# A nanobody against a DUF2262 domain-containing protein from Bacillota

## The starting interface

The starting design is a 121-residue nanobody that sits across strands and loops of its target, a DUF2262 domain-containing protein from Bacillota. All structures and binding outcomes here are computed, not measured.

Target sequence: MNFDESLQQYTYEHEGVTFVWDEEPDCDFIDKVELLSKNYQENLNRIINFMLADLKEMYGEVSEEDVKNKLGKPIIDYNQGIVSYCEQTFDDWHLFEFEFLDDQFETLKCFSVNG

Starting nanobody: QVQLVESGGALVQPGGSLRLSCAASGFIFSLYGMRWYRQAPGKEREWVAYINSDGDFTSYEDSVKGRFTISRDDARNTVYLQMNSLKPEDTAVYYCAKIHLRRSRNAVDSWGQGTQVTVSS

Predicted starting complex, target first:
Amino acid sequence: MNFDESLQQYTYEHEGVTFVWDEEPDCDFIDKVELLSKNYQENLNRIINFMLADLKEMYGEVSEEDVKNKLGKPIIDYNQGIVSYCEQTFDDWHLFEFEFLDDQFETLKCFSVNG
Amino acid sequence: QVQLVESGGALVQPGGSLRLSCAASGFIFSLYGMRWYRQAPGKEREWVAYINSDGDFTSYEDSVKGRFTISRDDARNTVYLQMNSLKPEDTAVYYCAKIHLRRSRNAVDSWGQGTQVTVSS
């Protein structure tokens, strides 16, 4: 777990997911991150389906497998409740984001393509 | 504070090769995708190559595909550009760029000072 001077946030990578955090971590931090990572991975198909209609609208023929292969790694900001994909490969200039309201990623909203 | 220092630029003949290096510090290198850009005299800075944070995806501007290879060494906090089959139109100042994690691709976070590559017969 490391503080990134460029972000001004603490960072932690776990199983292909990058977490960012505003406060100095406490003893529960690792447990929370591992739970979020597990929940993200277990619910990835639902997360992809949440975005799929908008991605089809923007990029044409897009399958679930295309999204899985082109999203890139997620950046999860727990304090803001935002997941960002800054390394998506659908194009060279957009960032994808959505908001999550719970640690199970059951309630997702505000999918956006920012650029 | 973020620093990007490019090196390896030189004068070479057409058909020659160069390897550019970009030493990075002041940030957690493995979190970030990196790019090379170049700027010829009197022209706008243009994108050349990209490598993602994990190093498992790369992409290139059409005119350099098959000739240039971007790579990274996270143990040394360094990104490289291997340039083969150099042409006079590759003459430019080459810049390394750090991409912001939470902005679009146009949000280059930091630039190096550049290294001059000159290809002349």

Numbering is sequential along each chain and follows no antibody scheme. In the binder's CDR1, Ile28, Leu31 and Tyr32 gather around target Asp4. In CDR2, Ser53 hydrogen-bonds to target Lys73 and Glu87, and Phe57 rests on target Thr89. In CDR3, Lys98 and Asp109 hydrogen-bond to target Ser6, Leu101 lies against target Leu7, and Arg102 pairs with target Asp77.

Each mutant is made from, and compared with, the best design so far, called the baseline.

## CDR3 near target Leu95, and the edge of CDR1

The first substitution is Arg103 to Val, at a binder position that only grazes target Leu95. From what the model says, it likely has little effect on binding. Valine settles against target Glu97 and Asn114, and binder Tyr32 gains a hydrogen bond to target Ser6, but these contacts bring no clear advantage and the baseline stays.

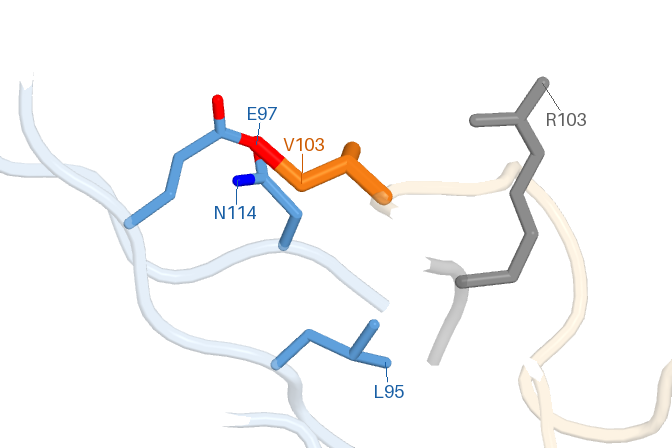
Arg103 to Val beside target Leu95, Glu97 and Asn114, with the old side chain gray, the new one orange and target residues blue. In every panel, a dashed line is a polar contact in that particular model; the description keeps to bonds found in a majority of the models.

The next mutant combines Arg103 to Val with Gly26 to Asn and Asp109 to Leu. Gly26 skims target Glu5 and Ser6, and Asp109 hydrogen-bonds to Ser6. When these substitutions enter the baseline, predicted binding declines sharply. The model finds no reliable pose. Since Val103 alone is tolerated, suspicion falls on losing the Asp109 bond or the flexibility of Gly26.

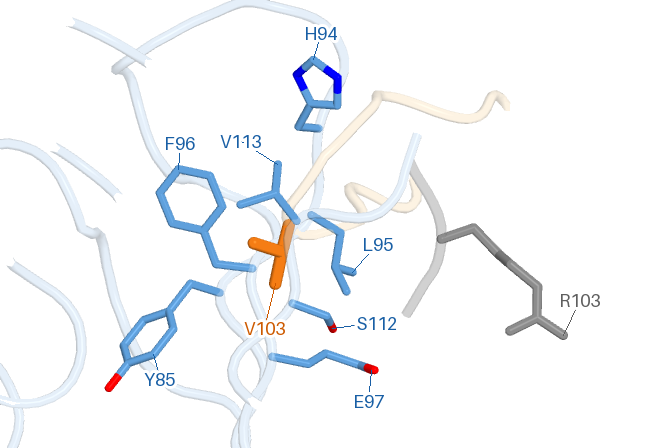
Arg103 to Val, overlaid on the earlier pose near target Leu95, Phe96 and Glu97.

Arg105 to Ser shortens a binder residue that has no stable contact with the target. For this substitution, the model expects binding to fall steeply. The binder can no longer be placed with confidence, which the contacts do not explain. An effect on the shape of CDR3 is possible.

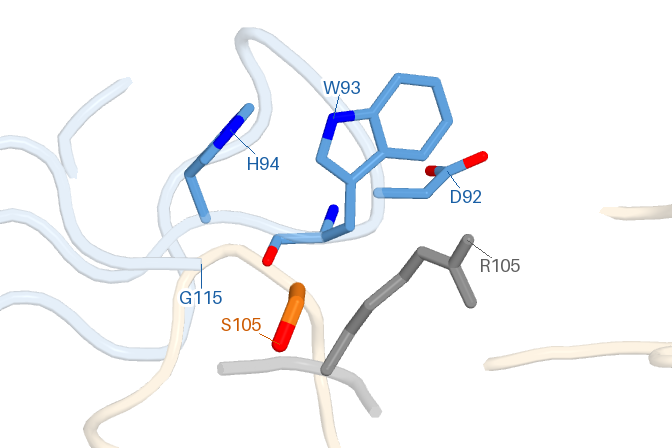
Arg105 to Ser, overlaid on the earlier pose near target Asp92, Trp93 and His94.

Arg103 to Gly removes the side chain beside target Leu95. Relative to the baseline, it makes a roughly equivalent binder in the prediction and is not kept. Glycine lightly brushes target Leu95 and Glu97, so the arginine seems dispensable here.

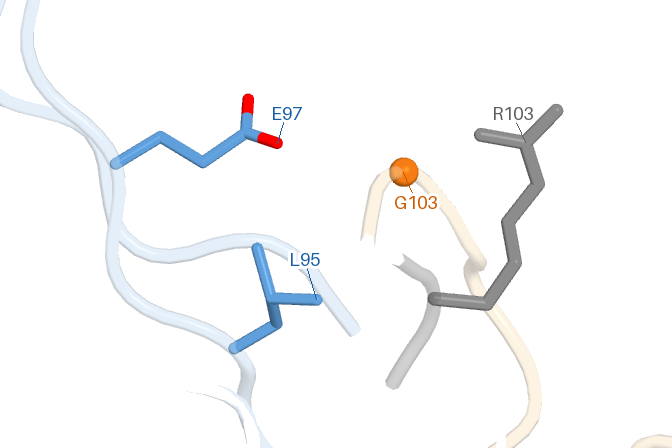
Arg103 to Gly beside target Leu95 and Glu97.

Arg105 to Pro puts a rigid ring where the arginine has no lasting partner. The binder bearing it is predicted to engage the target less tightly than the baseline does. Its pose is uncertain. With serine also unfavorable, this version of the loop may depend on Arg105 indirectly.

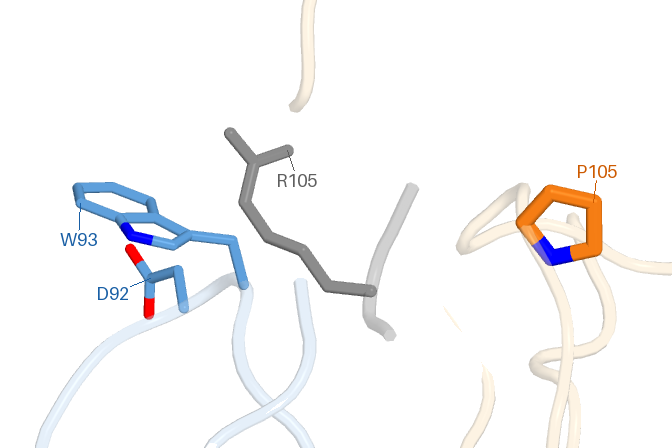
Arg105 to Pro, overlaid on the earlier pose near target Asp92 and Trp93.

## Around target Glu87 and Leu7

Gly26 to Tyr, Ser53 to Arg and Arg105 to Lys come together. Of the old residues, only Ser53 is firmly engaged, hydrogen-bonding to target Lys73 and Glu87. From what the model says, the combination likely diminishes binding greatly. No dependable pose emerges. Arginine at 53 could crowd the site and repel Lys73, though its effect is not isolated.

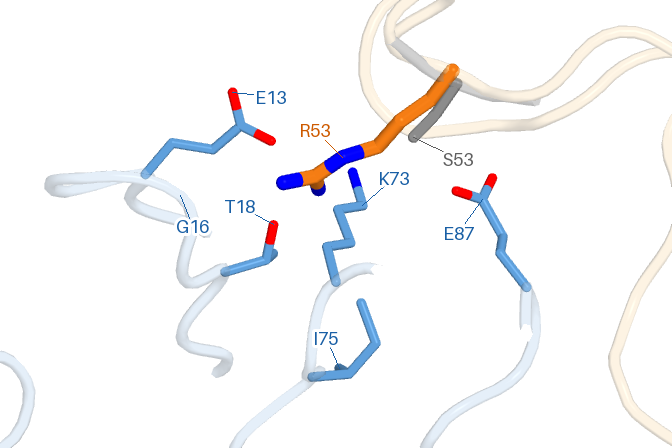
Ser53 to Arg, overlaid on the earlier pose near target Glu13, Lys73 and Glu87.

Asn52 to Pro alters a CDR2 residue in slight contact with target Glu87. With this substitution in the baseline, predicted binding declines. The placement becomes unreliable, perhaps because proline restricts the backbone next to binder Ser53 and disturbs its hydrogen bonds.

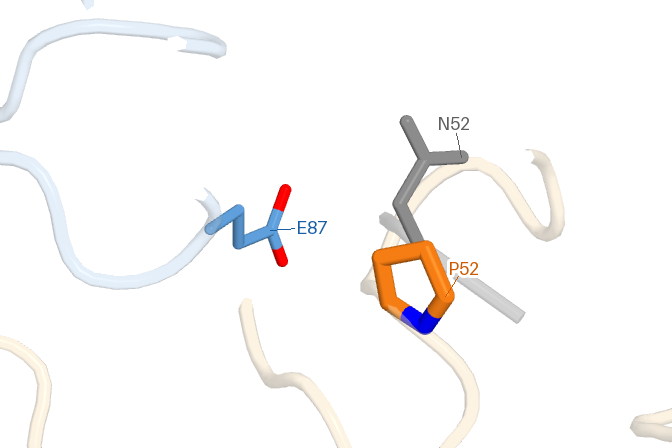
Asn52 to Pro beside target Glu87.

Leu101 to Gly removes the binder side chain lying against target Leu7. Here the model expects binding to fall a long way. It settles on no convincing complex, plausibly because glycine both gives up a hydrophobic contact and loosens CDR3.

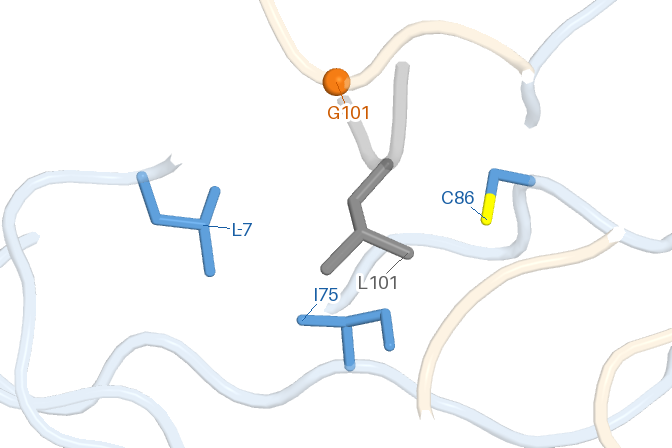
Leu101 to Gly, overlaid on the earlier pose near target Leu7, Ile75 and Cys86.

Gly33 to Glu adds an acidic side chain where the binder's backbone hydrogen-bonds to target Glu87. Relative to the baseline, the mutant is modelled as a much poorer binder. Its pose is unresolved, and crowding or repulsion between the two glutamates could be responsible.

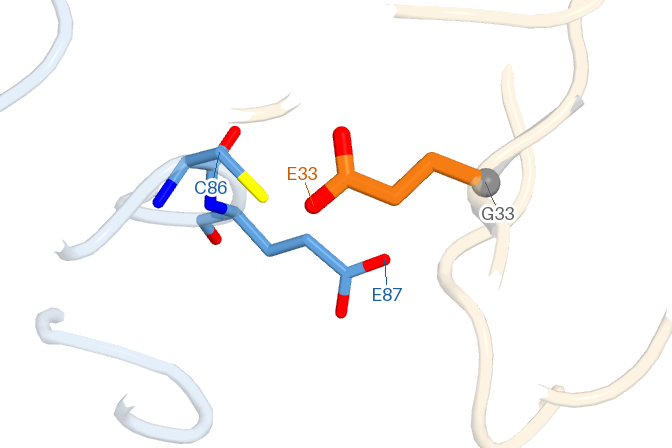
Gly33 to Glu, overlaid on the earlier pose near target Cys86 and Glu87.

## CDR1 on the N-terminal strands, with the neighboring loops

Ile28 to Thr is paired with Ser104 to Gly. Ile28 lies against target Asn2 and Asp4, with a backbone hydrogen bond to Asp4, while Ser104 has no consistent partner. The binder bearing both is predicted to engage the target more tightly, and it becomes the baseline.

Thr28 keeps the backbone bond and adds a side-chain bond to Asp4, while Gly104 lightly meets target Cys86 and the stretch from Asp92 to Leu95. Binder Leu31 now reaches target Thr18, binder Asp54 forms a salt bridge with target Lys73, and binder Arg102 bonds to target Ser84. Hydrogen bonds from binder Gly33 and Arg35 to target Glu87 and Asp92, respectively, are lost. A hydroxyl probably suits Asp4, and glycine may let CDR3 settle closer, but neither substitution can be credited alone.

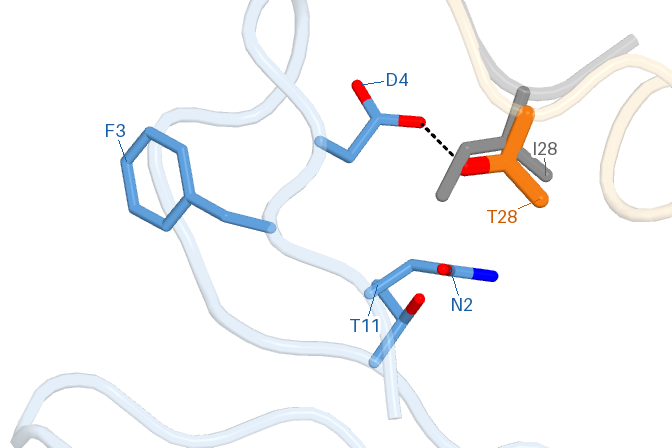
Ile28 to Thr beside target Asn2, Phe3, Asp4 and Thr11.

Leu31 to His, Tyr32 to Thr and Asn52 to Glu follow. Leu31 covers target Thr11, Glu13 and Thr18, Tyr32 leans on and hydrogen-bonds to target Asp4, and Asn52 grazes target Glu87. When all three are introduced, predicted binding drops heavily. There is no trustworthy pose to inspect. Threonine may be too short to reach Asp4, and Glu52 may repel Glu87, but the causes cannot be separated.

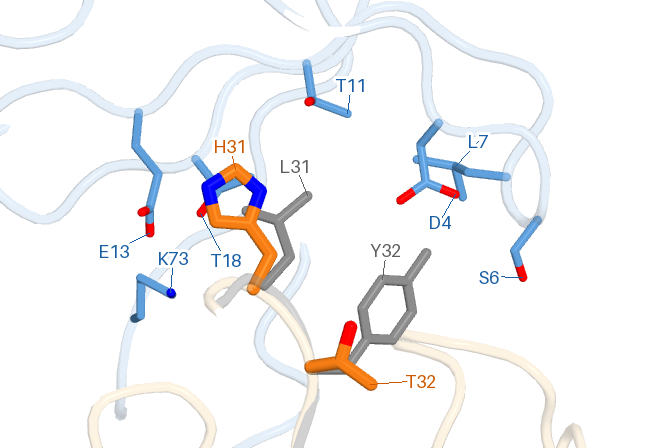
Leu31 to His and Tyr32 to Thr, overlaid on the earlier pose near target Asp4, Thr11, Glu13 and Thr18.

Another mutant carries Tyr32 to Phe, Arg102 to Ser and Asn106 to Asp. Tyr32 bonds to target Asp4, and Arg102 forms salt bridges with target Asp77 and Glu97 besides its bond to Ser84. Asn106 rests on target Asp92 and Trp93, bonding backbone to backbone with Asp92. The predicted effect on target engagement is a large reduction. The binder is not reliably placed. The likely costs are the missing hydroxyl, the lost salt bridges and a new negative charge beside Asp92, in unknown proportions.

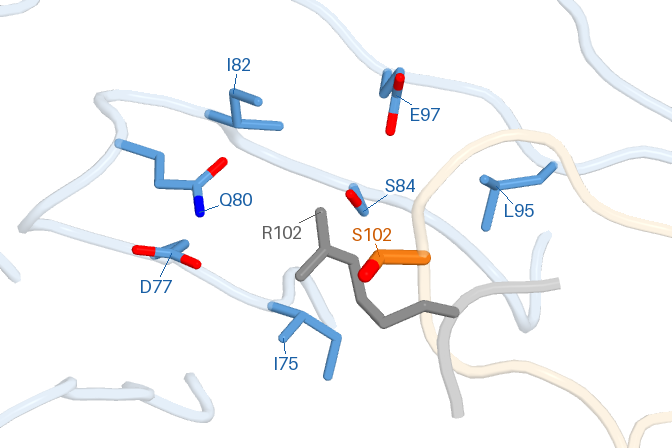
Arg102 to Ser near target Asp77, Ser84 and Glu97.

Leu31 to Ile moves the branch point of the side chain covering target Thr11, Glu13 and Thr18. For this substitution, the model expects binding to rise substantially, and the mutant becomes the baseline. Isoleucine touches the same residues, but its neighbors do more: binder Thr28 and Ser30 gain hydrogen bonds to target Thr11 and Glu13, respectively, and binder Asp54 closes against target Lys73. Branching nearer the backbone may seat CDR1 in a shape that better matches these strands.

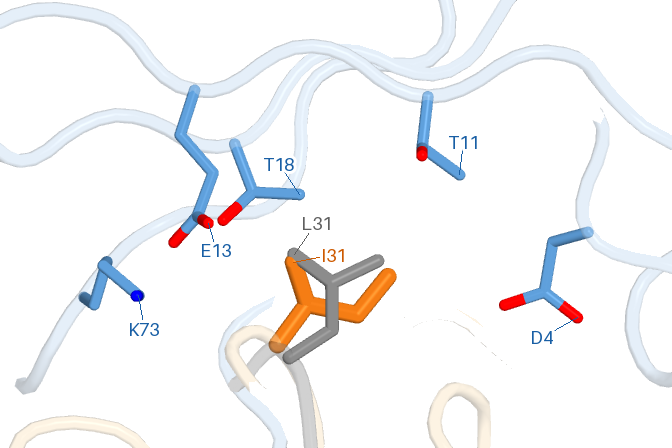
Leu31 to Ile beside target Thr11, Glu13 and Thr18.

## CDR3 at the target's Asp92 loop, and CDR2

His100 to Ser is combined with Arg105 to Pro. His100 only skims target Cys86. In this baseline Arg105 is well engaged, lying against target Glu87 and Asp92 and hydrogen-bonding to the backbones of Gln88, Asp91 and Asp92. Relative to the baseline, the pair gives about the same predicted binding and is not kept.

Ser100 still skims Cys86, Pro105 rests on target Asp92 and Trp93, and binder Arg35 loses a salt bridge to Asp92. Contact between the proline and tryptophan rings may offset the lost polar bonds. Proline is unfavorable in the starting design, so its tolerance here probably depends on the other substitutions now present.

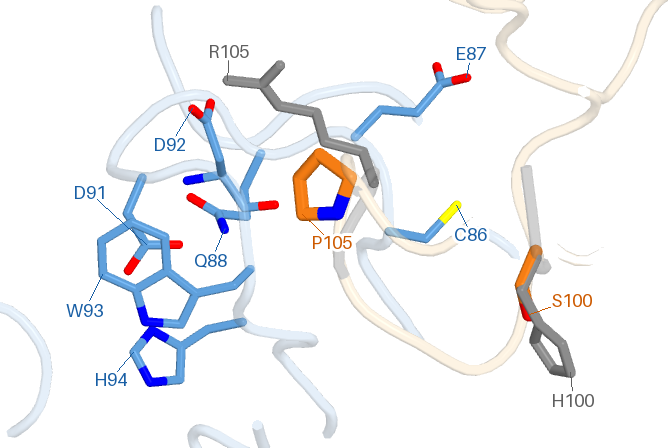
Arg105 to Pro and His100 to Ser near target Cys86, Asp92 and Trp93.

His100 to Ser and Arg105 to Pro are then joined by Arg103 to Gly, where the arginine brushes target Cys86 and Leu95. The binder bearing all three is predicted to engage the target more tightly than the baseline does, and replaces it.

Ser100 and Gly103 make only light contacts, while Pro105 meets target Gln88 as well as Asp92 and Trp93. Binder Tyr32 gains a bond to target Ser6, and binder Arg102 loses its salt bridge to target Asp77. Gly103 is the only difference from the preceding mutant, so it appears to help in this setting despite being neutral in the starting design. Its flexibility may let the loop accommodate proline.

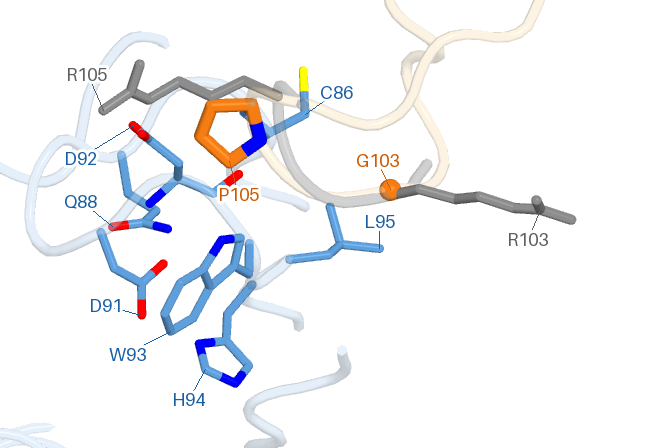
Arg105 to Pro and Arg103 to Gly near target Gln88, Asp92, Trp93 and Leu95.

Ser53 to Arg comes with two reversions, Gly103 to Arg and Pro105 to Arg. Ser53 bonds to target Lys73 and Glu87, while Gly103 and Pro105 make the contacts just described. From what the model says, this set likely weakens binding severely. No credible pose remains. The reversions may contribute, but both arginines occur in earlier baselines, which makes Arg53 the stronger suspect.

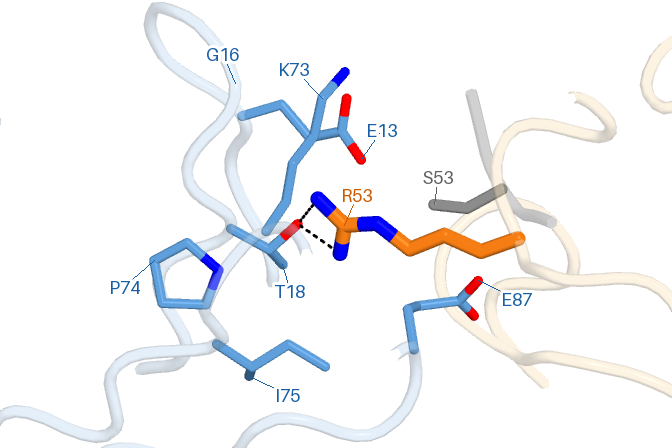
Ser53 to Arg near target Glu13, Lys73 and Glu87.

Leu101 to Asp, Pro105 to His and Asn106 to Lys all alter CDR3. Leu101 lies against target Leu7 and Ile75, and the other two sit on target Asp92 and Trp93. When these enter the baseline, computed binding declines steeply. The complex is poorly defined. A charge facing hydrophobic residues is a plausible cause, consistent with the result for Gly101, though the other substitutions may share the blame.

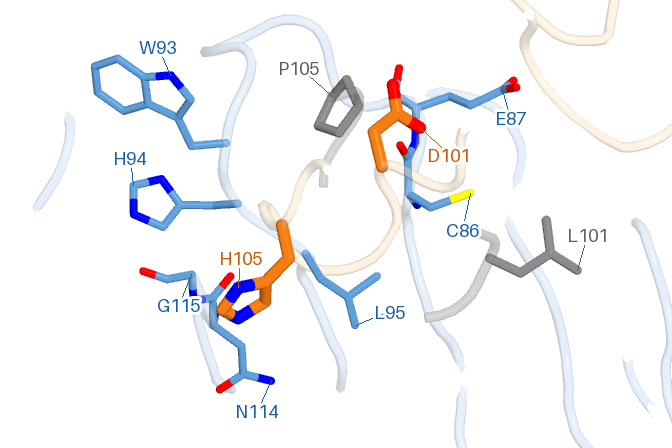
Pro105 to His and Leu101 to Asp, overlaid on the earlier pose near target Cys86, Trp93 and Leu95.

## The whole interface

The best design overall carries Ile28 to Thr, Leu31 to Ile, His100 to Ser, Arg103 to Gly, Ser104 to Gly and Arg105 to Pro. It is predicted to bind far better than the starting design, with a confidently modelled interface.

Final nanobody: QVQLVESGGALVQPGGSLRLSCAASGFTFSIYGMRWYRQAPGKEREWVAYINSDGDFTSYEDSVKGRFTISRDDARNTVYLQMNSLKPEDTAVYYCAKISLRGGPNAVDSWGQGTQVTVSS

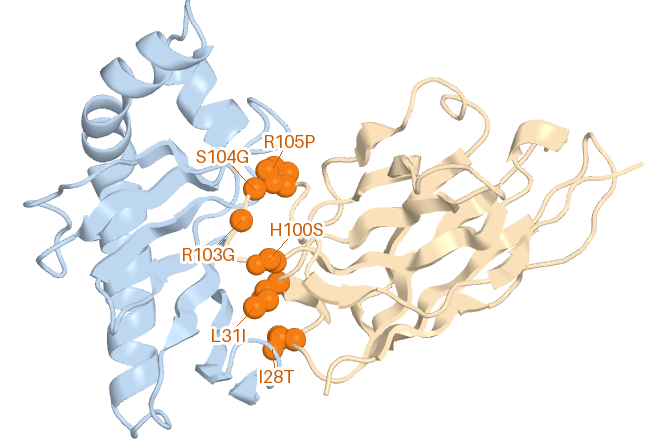
The final complex, with the target pale blue, the binder pale orange and side chains that differ from the start as orange spheres.

On the target's N-terminal strands, the predictions favor hydroxyl-bearing binder residues: Thr28, Ser30 and Tyr32 together bond to target Asp4, Ser6, Thr11 and Glu13. Among them sits the hydrophobic, beta-branched Ile31, the clearest gain from a single substitution. Near target Lys73 and Glu87, the favored arrangement is a small polar Ser53, an acidic Asp54 and no side chain at 33. Binder Val2 and Lys98 at target Ser6, and Phe57 at target Thr89, also make contact but are untested.

In CDR3, the predictions favor hydrophobic Leu101 against target Leu7 and Ile75, followed by glycines at 103 and 104 that lead into Pro105 and Asn106 on the target's Asp92 loop. These are best treated as a set, since proline alone lowers predicted binding in the starting loop.

Single substitutions argue against Glu33, Pro52, Gly101 and, in the starting loop, Ser105. Arg53, Asp101, a charge at 106 and replacements of Tyr32, Arg102 or Asp109 also look unfavorable in the predictions, though only on the evidence of combined substitutions.